Student: The target is a PadR family transcriptional regulator from Actinomycetota: MPPHDPQMLKGVLGLLLLSMLSTGENYGYGIVTQLRAVGFDDLAEGTVYPGLTRLEAAGLLESHLVRSDSGPARKYYRLTSAGRAELTLRRAAWDGLVASVETATSDLTSDATTHAAPAAEHTTGDPA

The starting design is a 68-residue minibinder: SRLEKLKIAAKMYREFRKSAEEDDDLGEEEKLETANEAIKQLIIDKFGMDEEGAEELFKDLMEYLAQQ

How does it sit on the target?

Tutor: All the structures and binding outcomes here are computer predictions, not measurements. The binder's first two helices supply most contacts, with F16, T34, A38, Q41 and L42 gathered around the target helix bearing Y49, P50 and T53. Binder D45 hydrogen-bonds to the target's Y49 and Y29 backbone, while binder D23 and K46 form salt bridges with target R54 and E45, respectively.

Student: What happens to binding if we go with L42M?

Tutor: It's predicted to be roughly unchanged. In helix 2, leucine rests against target E45 and Y49, whereas the more flexible methionine keeps only Y49. The lost contact seems to matter little, and the starting design remains the current lead.

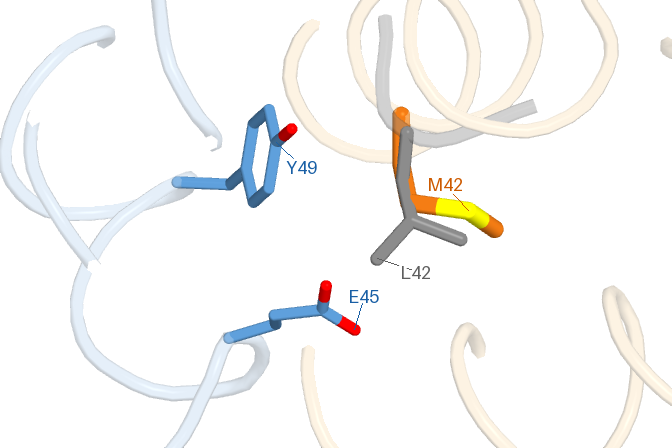
L42M beside target E45 and Y49, with the old side chain gray, the new one orange and target residues blue. Each close-up shows one of several predicted models, with close polar atoms joined by dashes; the description keeps to bonds found in a majority of the models.

Student: Judge the M49H variant: does binding drop?

Tutor: No, predicted binding holds steady. Methionine and histidine both merely graze target P72 from this binder loop, so their chemistry probably has little to act on. M49 stays.

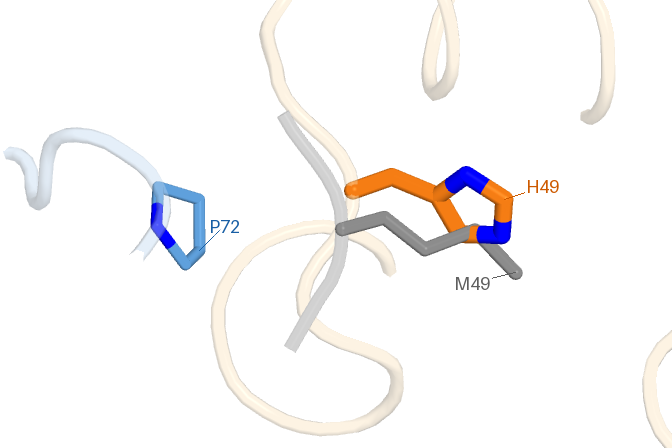
M49H near target P72.

Student: Does F16Y make this a better binder?

Tutor: No, it's modelled as no different. Either ring reaches from helix 1 to target G46, Y49 and P50. The added hydroxyl finds no hydrogen bond with the target, and binder L42 loses touch with target E45. The substitution isn't kept.

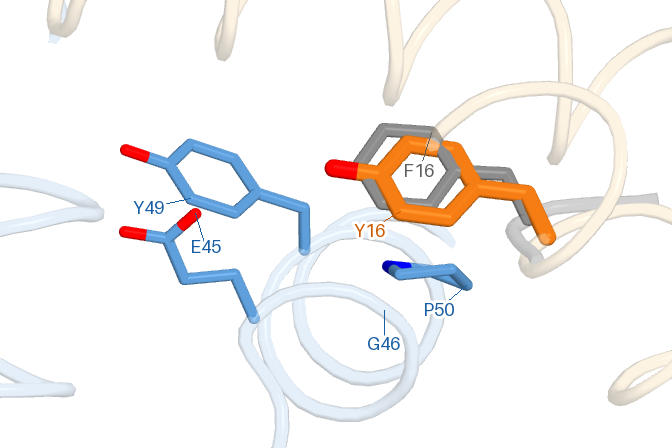
F16Y with target E45, G46, Y49 and P50.

Student: If S19D/D50N went in, would the complex be more or less stable?

Tutor: About equally stable, by prediction. In helix 1, S19 only brushes the target, while aspartate meets target P50 and forms a salt bridge with R54. In the binder loop, D50N gives up a faint contact with target P72. Despite the new bridge, the pair isn't carried forward.

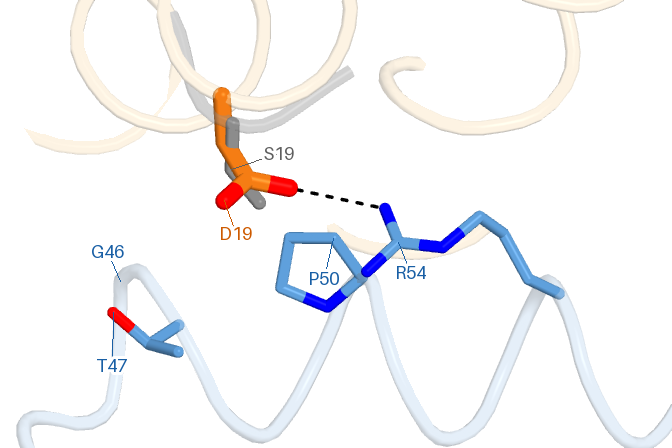
S19D with target G46, T47, P50 and R54.

Student: Will D23H let the binder engage the target more strongly?

Tutor: No, about as strongly in the model. This loop residue still lies against target R54, with a hydrogen bond replacing the salt bridge. One polar interaction may stand in for the other, and the current lead is unchanged.

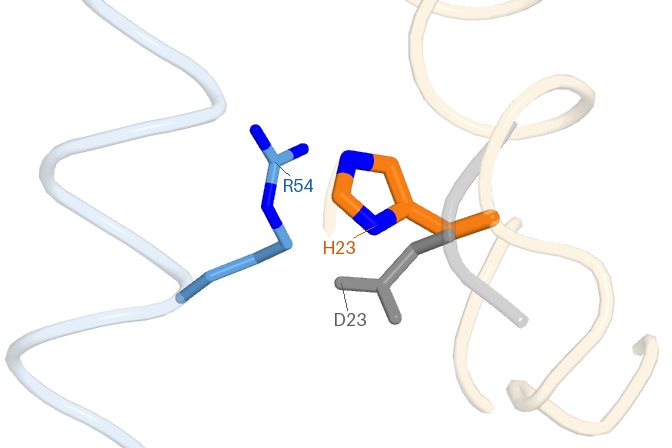
D23H beside target R54.

Student: Should I worry about what M12H does to binding?

Tutor: No, it's predicted to leave binding alone. Histidine leans on target E45 from helix 1 just as methionine does, and its polar ring adds no new interaction. M12 stays.

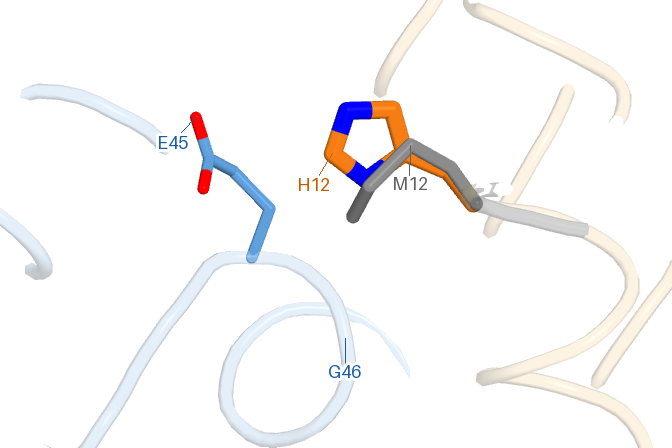
M12H with target E45 and G46.

Student: What happens to binding with D45Y?

Tutor: It's expected to get weaker. Aspartate ties helix 2 to the target's Y29 backbone and Y49 through hydrogen bonds, which a bulky ring may be unable to reproduce. That is only an inference, because the variant can't be placed reliably enough to read its contacts. The binder keeps D45.

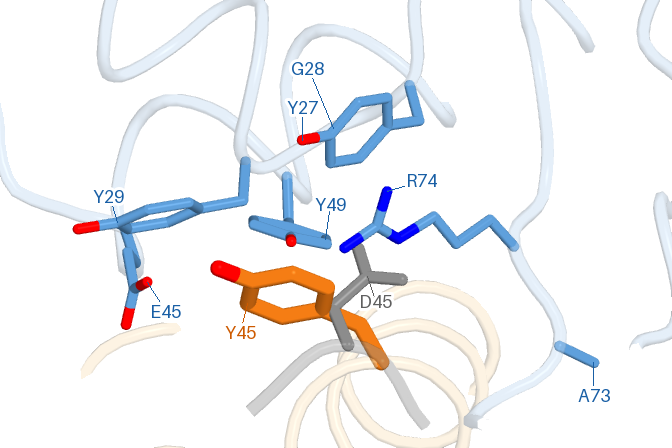
D45Y with target residues including Y27, Y29 and Y49.

Student: Judge F16I: does binding drop?

Tutor: No, predicted binding climbs sharply, and this becomes the current lead. Isoleucine keeps phenylalanine's contacts with target G46 and P50 but drops Y49. Since phenylalanine and tyrosine fare alike, a smaller, branched side chain may fit this glycine and proline surface better than an aromatic ring.

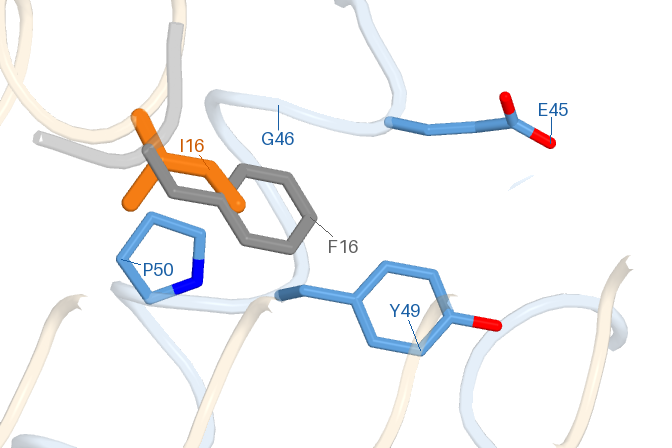
F16I with target E45, G46, Y49 and P50.

Student: Does adding Q41R make it a better binder?

Tutor: No, a far worse one, by prediction. Both side chains extend from helix 2 onto target Y49 and K75. Arginine gains a salt bridge with target E56, but also brings its positive charge close to that of K75. Repulsion may outweigh the bridge, so neutral Q41 stays.

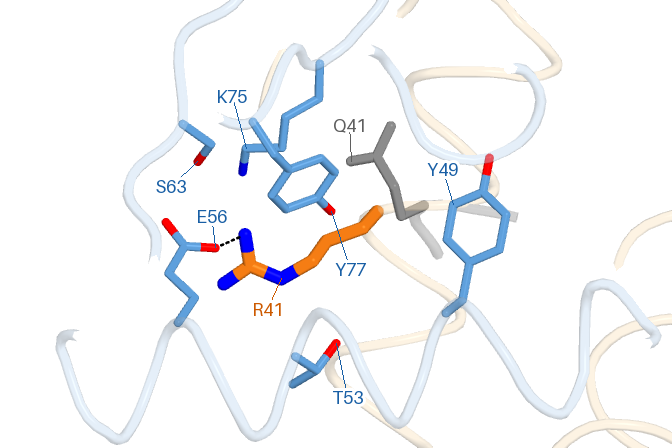
Q41R with target residues including Y49, E56 and K75.

Student: With T34E, would the complex be more or less stable?

Tutor: Much less stable in the model, so it's set aside. Threonine in helix 2 sits against target P50 and T53. Glutamate keeps both and adds packing and a salt bridge with target R54, which loses its contact with binder L26. Partly burying a charge beside proline may cost more than the bridge returns.

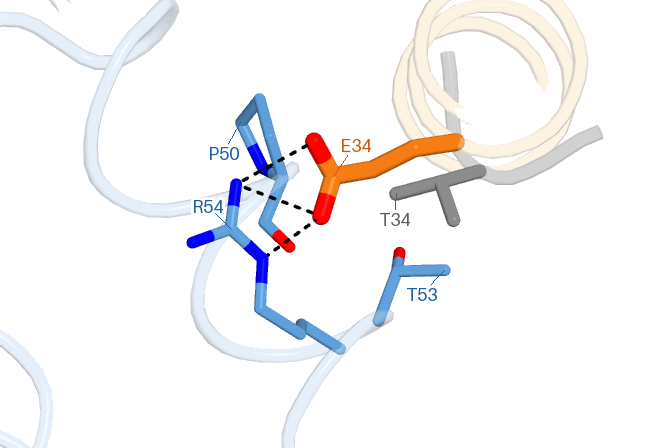
T34E with target P50, T53 and R54.

Student: Will L42W let the binder engage more strongly?

Tutor: Yes, more strongly, according to the prediction. Tryptophan covers target E45 and Y49 as leucine does, and its ring NH can donate the new hydrogen bond to E45, which neither leucine nor methionine could. That plausibly outweighs the loss of binder K46's salt bridge to the same glutamate. L42W joins F16I in the current lead.

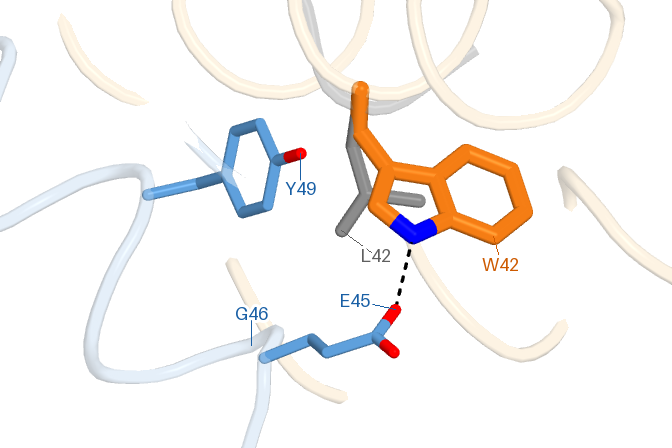
L42W with target E45, G46 and Y49.

Student: Should I worry about D23Y/T34I?

Tutor: No, it's expected to enhance binding, and both substitutions enter the current lead. In the loop, tyrosine trades aspartate's salt bridge with target R54 for packing against it and a hydrogen bond to the target's G51 backbone. Isoleucine keeps threonine's contacts with target P50 and T53 and also reaches R54.

Elsewhere, binder D25 pairs with target R54 as binder L26 lets go, and binder E22 swaps a backbone hydrogen bond to target K10 for a salt bridge. A nonpolar residue at binder position 34 may suit the patch where glutamate fares badly, but the substitutions arrive together, so neither can take the credit.

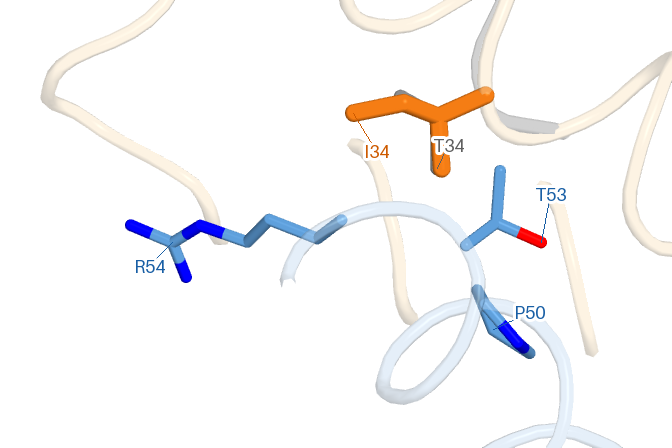
T34I with target P50, T53 and R54.

Student: What happens if we go with D25E?

Tutor: Nothing really; computed binding is about the same. Both acids bridge from the binder loop to target R54, so the extra length appears to be tolerated without helping. D25 stays.

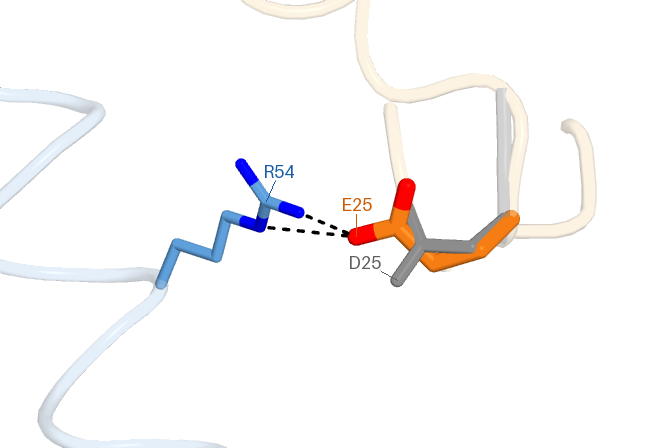
D25E beside target R54.

Student: Judge the E22A variant: does binding drop?

Tutor: No, it holds steady in the model. Glutamate in helix 1 lies along target K10 and forms a salt bridge with it, while alanine scarcely reaches it. That bridge seems to contribute little, perhaps because water competes for both charges. The current lead retains E22.

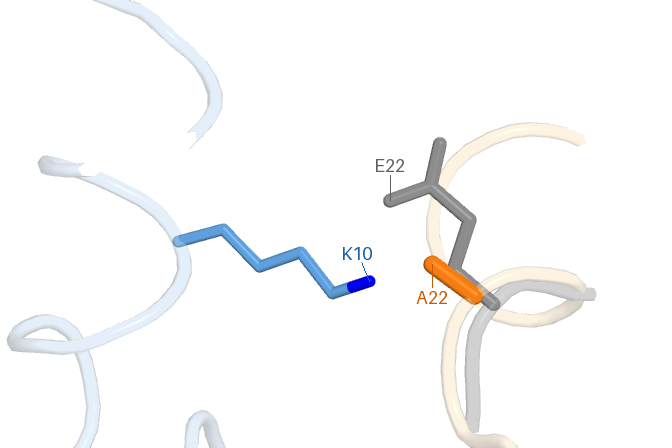
E22A beside target K10.

Student: Does D45L make this a better binder?

Tutor: No, it's predicted to be a much worse one. In the current lead, aspartate touches target Y27 and Y49 and hydrogen-bonds to the latter. Leucine touches target Y27 and Y29 but loses Y49. With tyrosine also faring poorly here, the site seems to want a small hydrogen-bond acceptor, and aspartate stays.

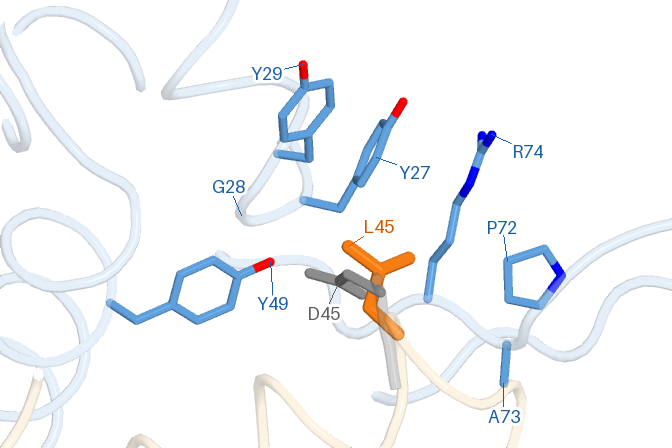
D45L with target residues including Y27, Y29 and Y49.

Student: If Y23D/W42R went in, would the complex be more or less stable?

Tutor: Far less stable, as modelled, so neither is kept. Aspartate replaces tyrosine's hydrogen bond to target G51 and packing against R54 with a salt bridge to R54. Arginine still lies on target E45 and Y49, with a salt bridge to E45 in place of tryptophan's hydrogen bond. Binder M12 and D25 also lose their respective contacts with target E45 and R54. Charge pairs may be poor replacements for these rings, though the blame can't be divided.

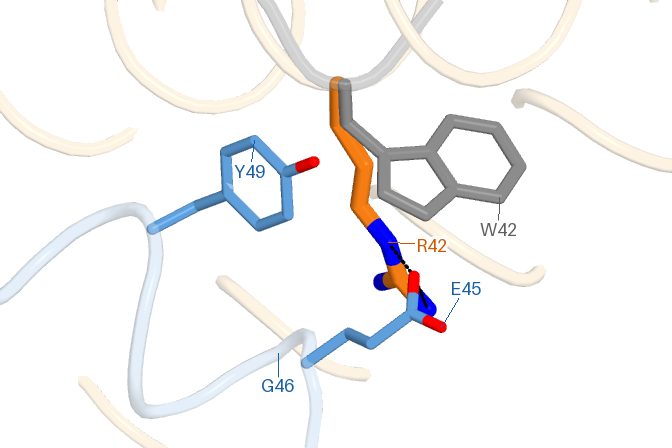
W42R with target E45, G46 and Y49.

Student: Will D50M let the binder engage more strongly?

Tutor: No, about as strongly, by prediction. Aspartate skims target P72, and methionine skims both P72 and R67. This binder loop is probably too peripheral for the change to matter, and D50 stays.

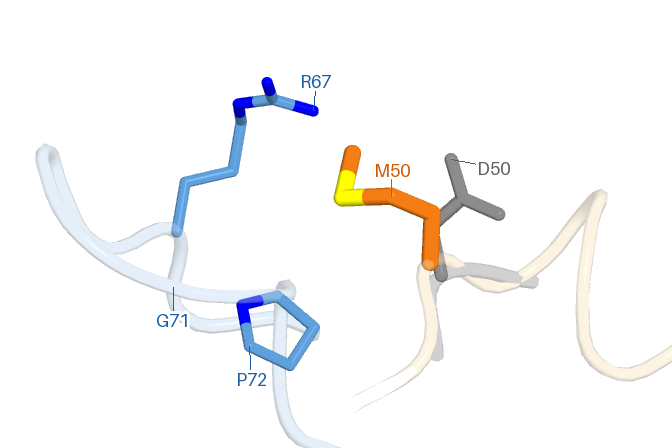
D50M near target R67, G71 and P72.

Student: Should I worry about Y23M/D25E?

Tutor: No, it seems to leave modelled binding alone. Methionine loses the hydrogen bond to target G51 but rests on P50 and R54, while glutamate preserves the loop's salt bridge to R54. Since D25E is neutral by itself, packing at binder position 23 may make up for the missing bond. The current lead stands.

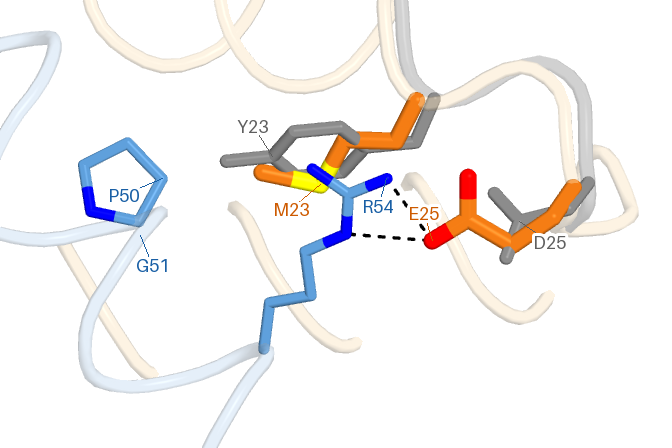
Y23M/D25E with target P50, G51 and R54.

Student: What happens to binding with A38L?

Tutor: It's predicted to get much weaker. Both residues face target Y49 and P50 from helix 2, but leucine's bulk seems to shift the interface. Binder E15 gains a hydrogen bond to the target's G46 backbone, and binder S19 settles against target T47 and P50. Meanwhile, binder I16 loses target P50, binder Y23 its bond to target G51, and binder D25 its bridge to target R54. Alanine stays.

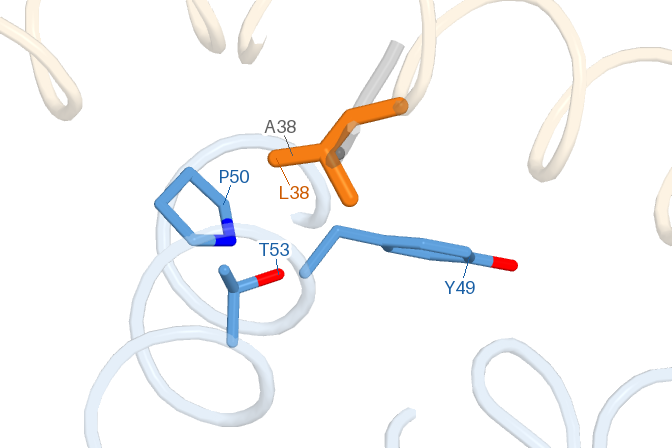
A38L with target Y49, P50 and T53.

Student: Which design ranks best overall?

Tutor: The F16I/D23Y/T34I/L42W variant, which is predicted to bind far better than the start, with a confidently modelled interface: SRLEKLKIAAKMYREIRKSAEEYDDLGEEEKLEIANEAIKQWIIDKFGMDEEGAEELFKDLMEYLAQQ

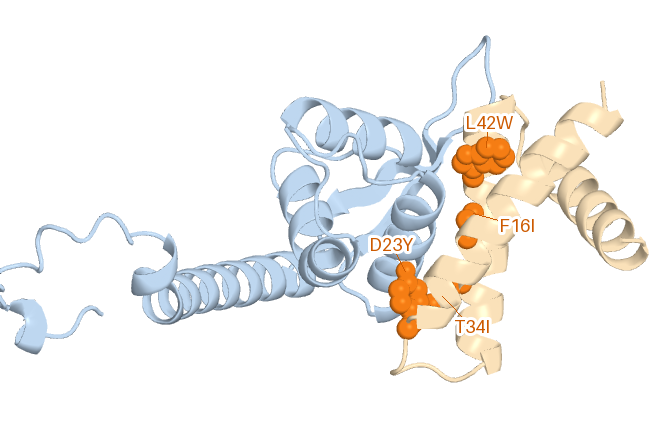
The final complex, with the target pale blue, the binder pale orange and the F16I/D23Y/T34I/L42W side chains as orange spheres.

Student: So what does this target want from a binder?

Tutor: The predictions favor a close fit around target G46, Y49 and P50, with compact, branched I16 and tiny A38 on the binder. They favor binder W42, which both packs and hydrogen-bonds at target E45, a short acceptor like binder D45 for target Y49, and neutral binder Q41 beside target K75. Near target R54 they favor binder Y23 and I34 together, with methionine apparently tolerated at 23. Binder positions 12, 22, 25, 49 and 50 are indifferent to the substitutions tried.

They disfavor aromatic rings at binder position 16, bulk at 38, large hydrophobic residues at 45, negative charge at 34 and positive charge at 41. An extra salt bridge is no assurance of better predicted binding here; shape and well-placed hydrogen bonds appear to count for more.